# Changing a minibinder against a colicin D immunity domain protein

The target was a colicin D immunity protein domain-containing protein from a Bacillota bacterium: MSNREEILNLFRKILSSLLCISMETSDKHLKEKSLKYINEFENEYKSYYNLKKYFISNISEIVDFCNECYEDKDVFDYAEDVEYGLRELVNLSNKKGNN

The starting design was an 82-residue minibinder: MEKRDFLKEIQQFLEEFKSIIRKAFRSPKGKFNPATVEEIKKEIKKAADKLLKKFGGNSVVAKIIKEFVERAVKVLEIMSKI

Structure prediction before any mutation:
Amino acid sequence: MSNREEILNLFRKILSSLLCISMETSDKHLKEKSLKYINEFENEYKSYYNLKKYFISNISEIVDFCNECYEDKDVFDYAEDVEYGLRELVNLSNKKGNN
Amino acid sequence: MEKRDFLKEIQQFLEEFKSIIRKAFRSPKGKFNPATVEEIKKEIKKAADKLLKKFGGNSVVAKIIKEFVERAVKVLEIMSKI
């Protein structure tokens, strides 16, 4: 599987996990943030490079959101999947040396 | 009172939805299969329709369920298109 195909699978995992967070959390702040990231994903998905740039540019913010989610046991596992996906995105992006 | 039944039905819907989404893929064990998107959309709509039949089409509950389904369907479409 190519790095691009692996990265696309990471995007799908991140998006579906964010959706699950938005559904399961009773915390309005976590719900609003997860929906915000989903909406931004929806704005960028038609360009692979724009979507990748979006996640890399926002990785610190989205990881901070994941750390907030770890306090909510209903969404803890989904937040782990989001953070893992972001870390792997960086790892795979560095393998090729592409920017 | 119907409030208790309403909360129970919402919880049941969320459990069914969670099961349906899990079928789409597993974190990091499985690869997403875009060929299943249409079947999963059908399953989500079917689960939601069971609740919509219990509540009127213009109720607050029905609006919440419809918005939720619309979001989930959009997310599934995006996953198949990227």

The site was a largely helical surface. The binder's first and third helices met around target Leu19 and Met23, while its C-terminus lay among target Leu8, Phe11, Phe41 and Tyr45, beside Arg12. All structures and outcomes here came from computation, not measurement. Each step was made on, and compared with, the current lead, meaning the best design so far.

1. Ile82Lys changed the binder's last residue, which nestled among target Leu8, Phe11, Arg12, Phe41 and Tyr45. As a result, much predicted affinity was lost. No reliable pose emerged, probably because a charge is costly in this mostly nonpolar pocket.

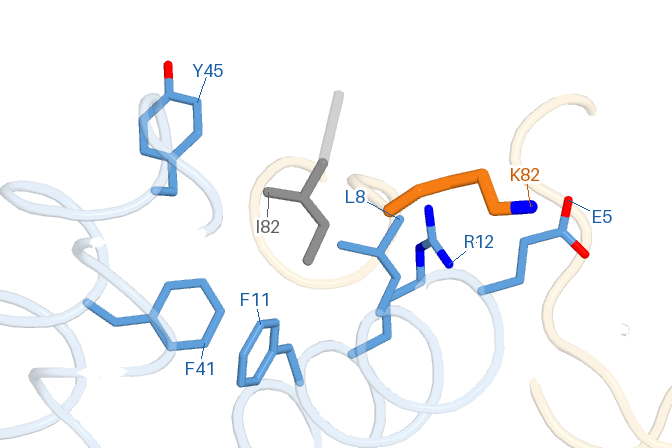
Ile82Lys is overlaid on the earlier pose near target Phe11, Phe41 and Tyr45, with the old side chain gray, the new one orange and target residues blue. Here and below, any dashes link polar atoms that lie close in one sampled model; some don't hold up in repeat predictions, and the text doesn't count them.

2. Phe32Leu replaced a binder loop ring that rested against target Arg12. The bottom line was poorer predicted binding. The variant could not be placed with confidence; leucine may be a poor substitute for a flat ring against arginine.

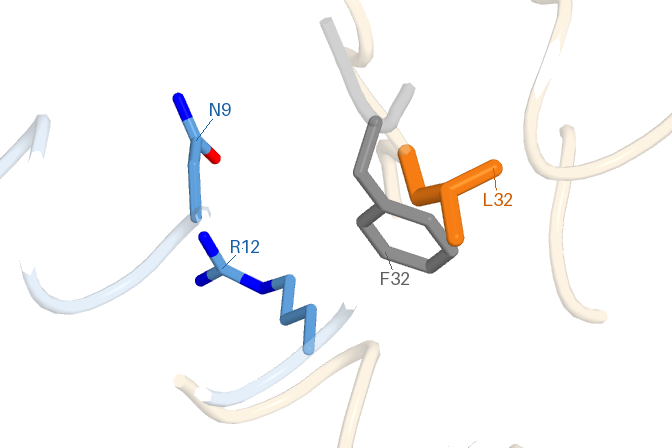
Phe32Leu is overlaid on the earlier pose near target Asn9 and Arg12.

3. Arg71His altered a third-helix residue that touched target Leu19, hydrogen-bonded to Asn39 and formed a salt bridge with Glu42. In the model, the variant seemed to bind about as strongly as the current lead, and it was not kept. Binder His71 met target Leu35 and binder Val75 gained target Ile38, so new packing perhaps offset the lost polar bonds.

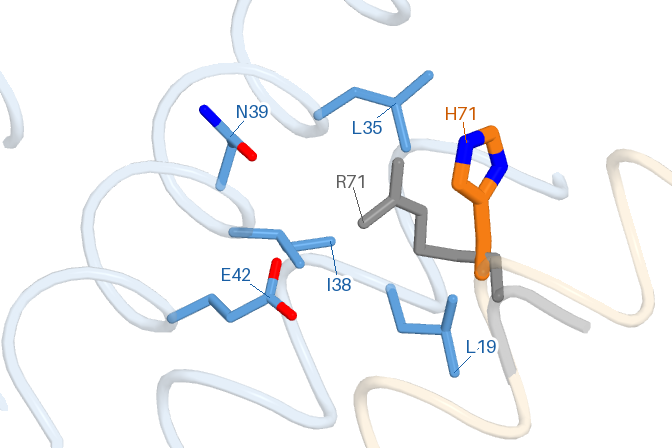
Arg71His is shown with target Leu19, Leu35, Asn39 and Glu42.

4. Ile82Ser returned to the isoleucine in the pocket around target Phe11 and Phe41. Predicted binding deteriorated sharply. No dependable pose was found, and small, polar serine presumably could not fill the pocket.

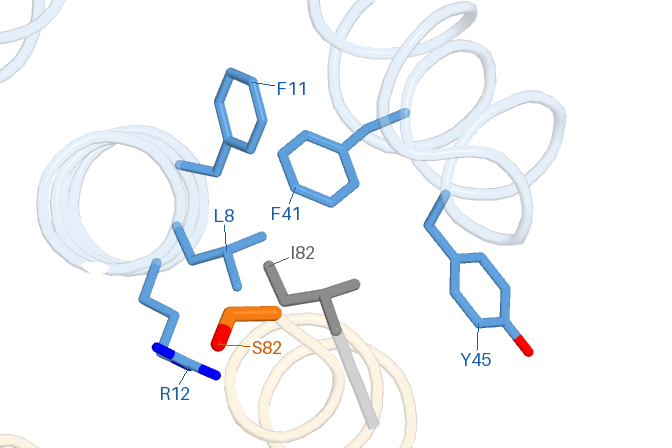
Ile82Ser is overlaid on the earlier pose near target Phe11, Phe41 and Tyr45.

5. Phe17Ile shrank a first-helix side chain lying against target Leu19 and Met23. As a result, much predicted affinity was gained, and this became the current lead. Ile17 kept only Met23, while binder Lys18 gained target Cys20 and Met23. Less bulk may have let the helix settle better, even though binder Glu15 now approached the like-charged target Glu24.

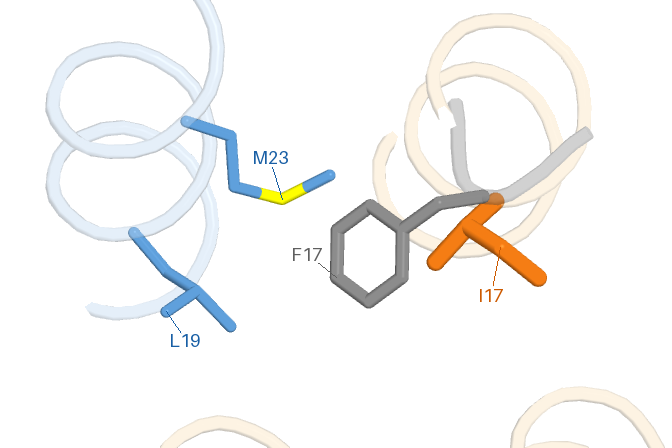
Phe17Ile is shown with target Leu19 and Met23.

6. Lys81Asp reversed the charge of a third-helix residue leaning on target Tyr45. The bottom line was much poorer predicted binding. Asp81 retained Tyr45 and the binder loop gained target Met1 and Asn9, but binder Ile21, Arg22 and Arg26 lost links to target Ser16, Asp81 and Lys13, respectively. The whole binder may have shifted.

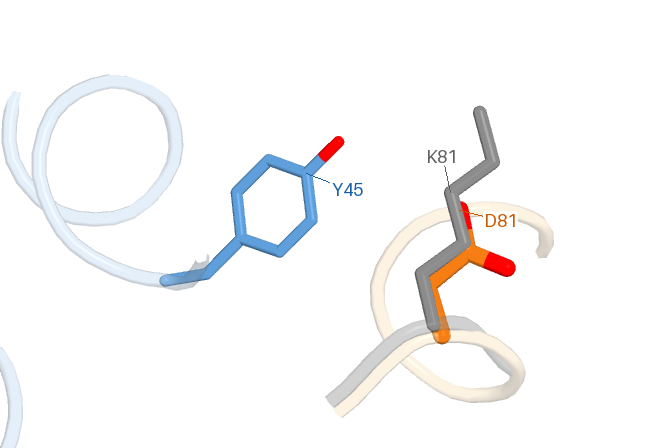
Lys81Asp is shown with target Tyr45.

7. Lys29Asn replaced a loop lysine that formed a salt bridge with target Glu6. The modelled variant seemed to bind far less strongly than the current lead. Asn29 made no lasting contact, and binder Lys18, Ile21 and Arg22 lost packing against target Cys20, Ser16 and Tyr78, respectively. The bridge may have helped position the first helix.

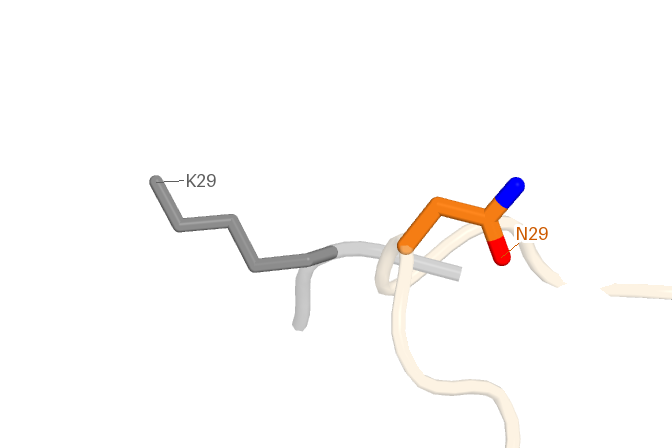
Lys29Asn is shown with the old binder overlaid on the new pose.

8. Ser80His enlarged a third-helix residue that had no consistent target contact. Predicted binding deteriorated greatly. His80 also found no partner, and the same links to target Ser16, Asp81 and Lys13 disappeared as in step 6. Local contacts did not explain why.

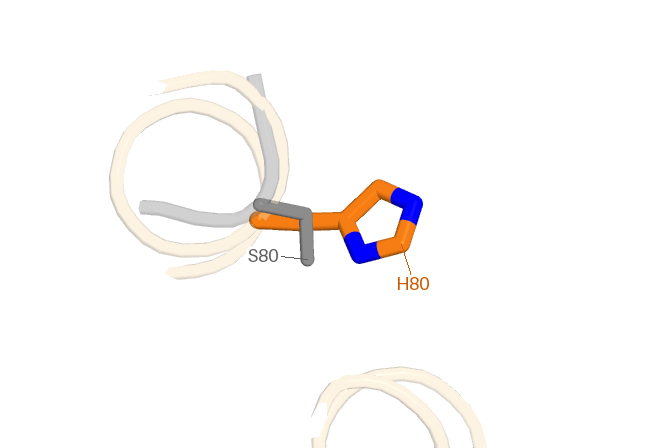
Ser80His is shown with no target residue near enough to draw.

9. Phe68Leu, Ala72Ile and Met79Phe came together in the third helix. Phe68 had touched target Met23, Ala72 had grazed target Leu19, and Met79 had lain against target Arg12, Leu15 and Ser16. With these changes, predicted affinity was gained, and all three were carried forward. Leu68 left Met23, Ile72 took over that contact, and Phe79 kept methionine's partners, including a backbone hydrogen bond to Arg12. Nonpolar packing may have improved, but no single change could be credited.

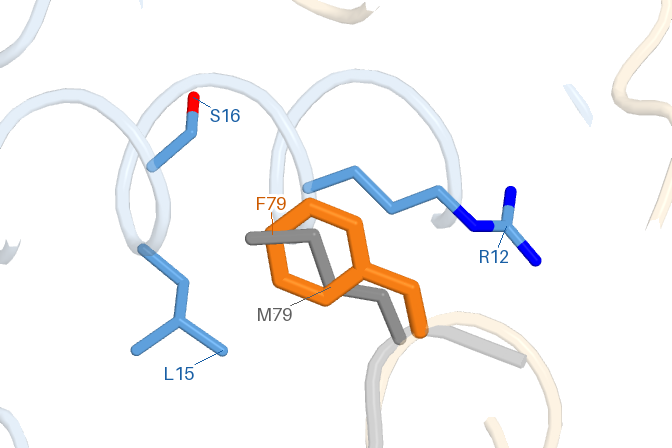
Met79Phe is shown with target Arg12, Leu15 and Ser16.

10. Leu14Asp, Val75Leu and Phe79Tyr were combined. Leu14 had brushed target Met23, Val75 had covered target Leu15 and Leu19, and Phe79 had met target Arg12, Leu15 and Ser16. The bottom line was far poorer predicted binding, with no trustworthy pose. Added polarity or crowding could have been responsible, but the effects were inseparable.

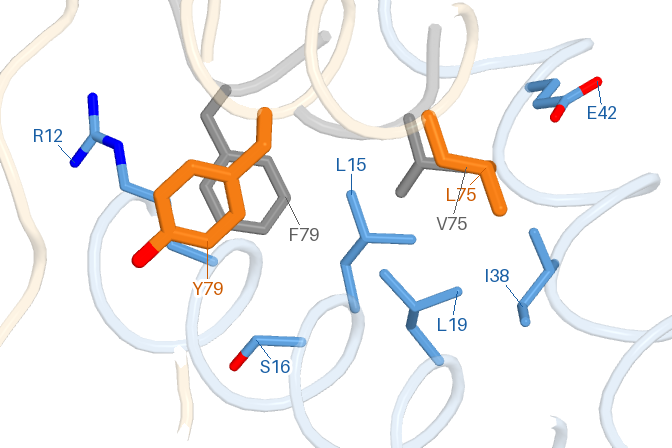
Phe79Tyr and Val75Leu are shown with target Arg12, Leu15, Ser16 and Leu19.

11. Phe32Thr exchanged the ring beside target Arg12 for a small polar side chain. The modelled variant seemed to bind much less strongly than the current lead. Its placement was uncertain; losing a cation–π attraction between ring and arginine was a plausible cause.

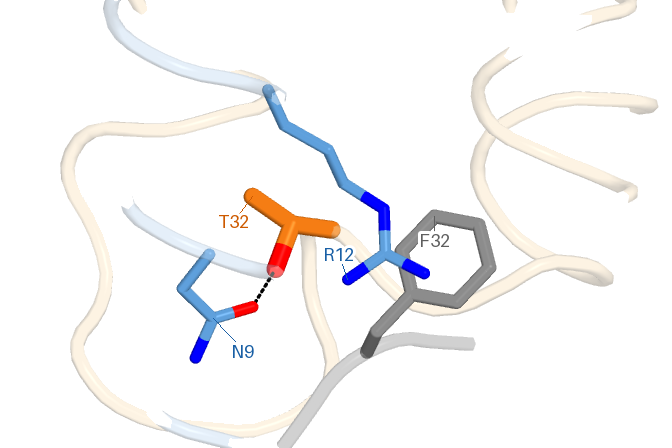
Phe32Thr is shown with target Asn9 and Arg12.

12. Lys29Asn was repeated on the newer lead, where the lysine still paired with target Glu6. Predicted binding deteriorated steeply, this time without a reliable pose. A loss in both backgrounds suggested that the charge pair mattered.

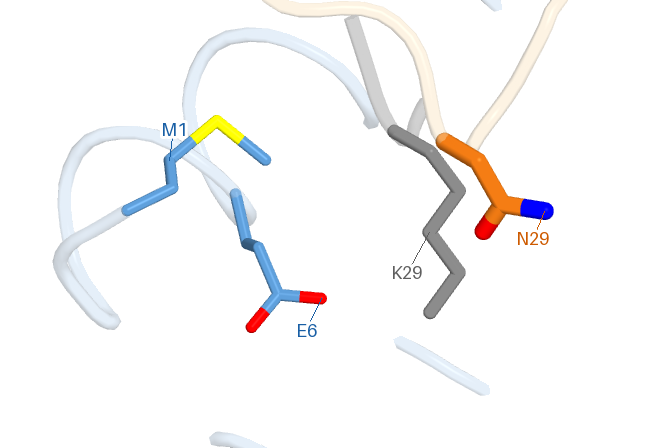
Lys29Asn is overlaid on the earlier pose near target Met1 and Glu6.

13. Ile82Phe put a ring where isoleucine touched target Leu8, Phe11, Arg12, Phe41 and Tyr45. As a result, predicted affinity was lost. Phe82 kept those neighbours and added target Leu51, while binder Arg71 and Ile72 gained target Asn39 and Leu19, respectively. More contacts did not mean a better design: the pocket apparently preferred isoleucine's shape as well as its nonpolar character.

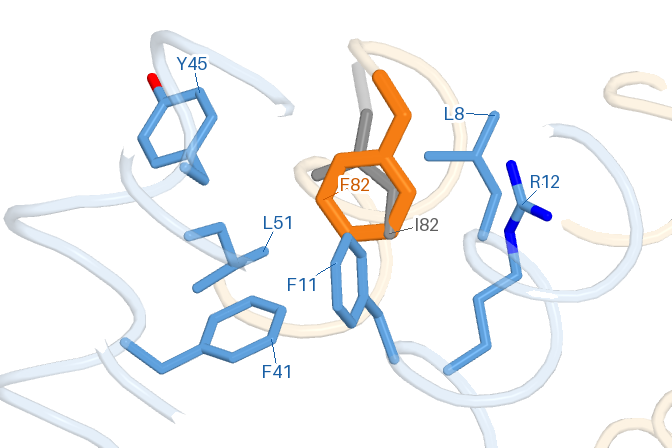
Ile82Phe is shown with target Phe11, Phe41, Tyr45 and Leu51.

14. Phe32Tyr added a hydroxyl to the ring resting on target Arg12. The bottom line was much poorer predicted binding, with no dependable pose. An aromatic ring alone therefore seemed insufficient; perhaps the hydroxyl lacked room or a partner.

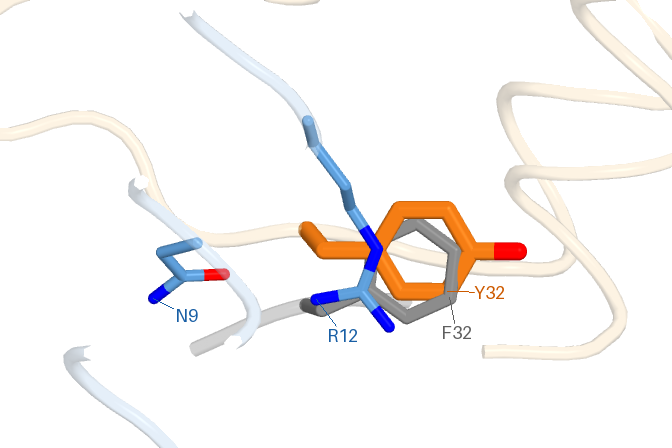
Phe32Tyr is shown with target Asn9 and Arg12.

15. Lys29Thr substituted another neutral residue for the partner of target Glu6. In the model, the variant seemed to bind far less strongly than the current lead. Thr29 held no stable contact, and binder Pro28 lost target Asn9 and Leu10, although binder Arg71 gained target Leu35. Lysine again appeared to anchor the loop.

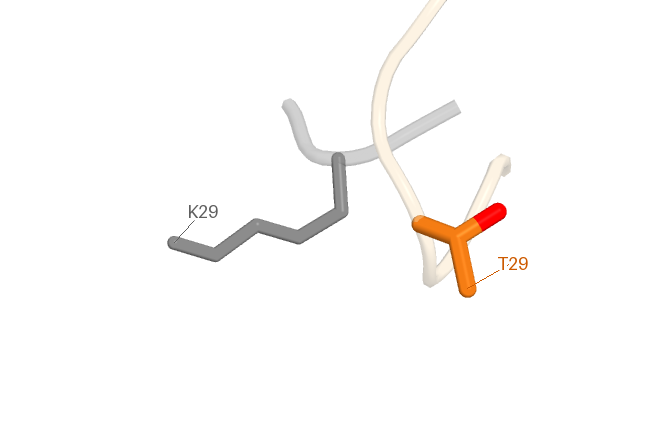
Lys29Thr is shown with the old binder overlaid on the new pose.

16. Arg22Tyr, Arg71Lys and Ile78Val were made together. Arg22 had touched target Asp77 and Tyr78 and paired with Asp81; Arg71 had skimmed target Leu35, Ile38 and Asn39; Ile78 had pressed against target Phe41, Glu42 and Tyr45. Predicted binding deteriorated severely, and the pose was unresolved. A lost salt bridge or reduced packing might have contributed, but no change was tested alone.

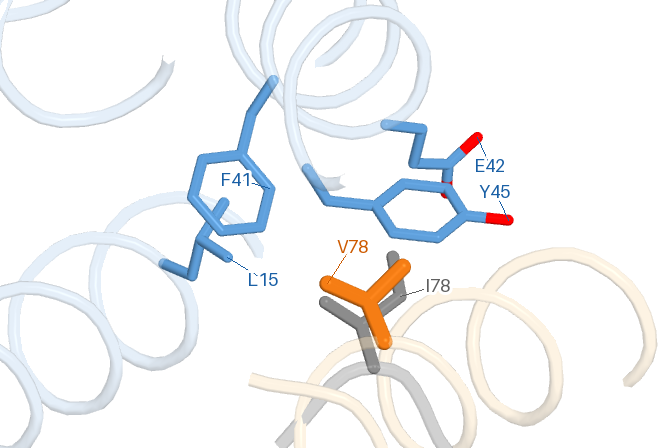
Ile78Val is shown with target Leu15, Phe41, Glu42 and Tyr45.

17. Ile72Val trimmed a third-helix side chain that touched target Met23. As a result, predicted affinity was gained, and the change was kept. Val72 met target Leu19 instead, and binder Lys74 settled against target Glu42. Binder Arg26 gained packing with target Asp81 but lost its backbone hydrogen bond to target Lys13. Valine's size may have let the helix sit more comfortably.

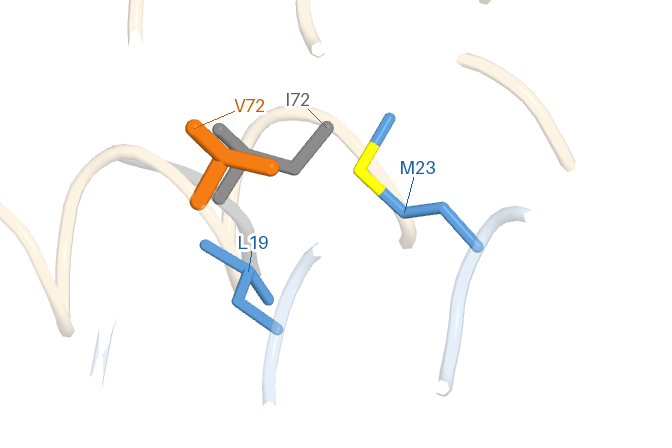
Ile72Val is shown with target Leu19 and Met23.

The best design overall came from step 17 and carried Phe17Ile, Phe68Leu, Ala72Val and Met79Phe. It had a confidently modelled interface and was predicted to bind far better than the start: MEKRDFLKEIQQFLEEIKSIIRKAFRSPKGKFNPATVEEIKKEIKKAADKLLKKFGGNSVVAKIIKELVERVVKVLEIFSKI

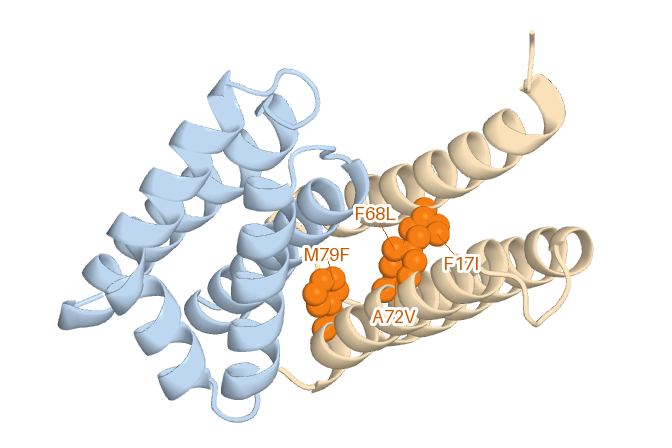
The final complex is shown with the target pale blue, the binder pale orange and side chains that differ from the start as orange spheres.

## What this target wanted from a binder

The predictions favored well-fitted nonpolar side chains over sheer bulk. Single changes supported binder Ile17 at target Met23, Val72 at target Leu19, and Ile82 in the pocket by target Leu8, Phe11 and Tyr45; each outperformed a larger residue. Binder Val75, Ile78 and Phe79 completed this face, although those positions were changed only in combinations.

Around that core, the predictions favored phenylalanine at binder position 32 against target Arg12, and lysine at 29, which paired with target Glu6 in earlier leads, though that bridge was not among the final contacts. Positive side chains also met the target's acids in the final model: binder Lys18 with Glu24, Arg22 and Arg26 with Asp81, and Arg71 and Lys74 with Glu42. Position 71 had nevertheless tolerated histidine in the starting design.

On the binder, the predictions disfavored lysine, serine or phenylalanine at 82, every replacement tried at 29 and 32, and Ser80His and Lys81Asp, whose effects reached distant contacts.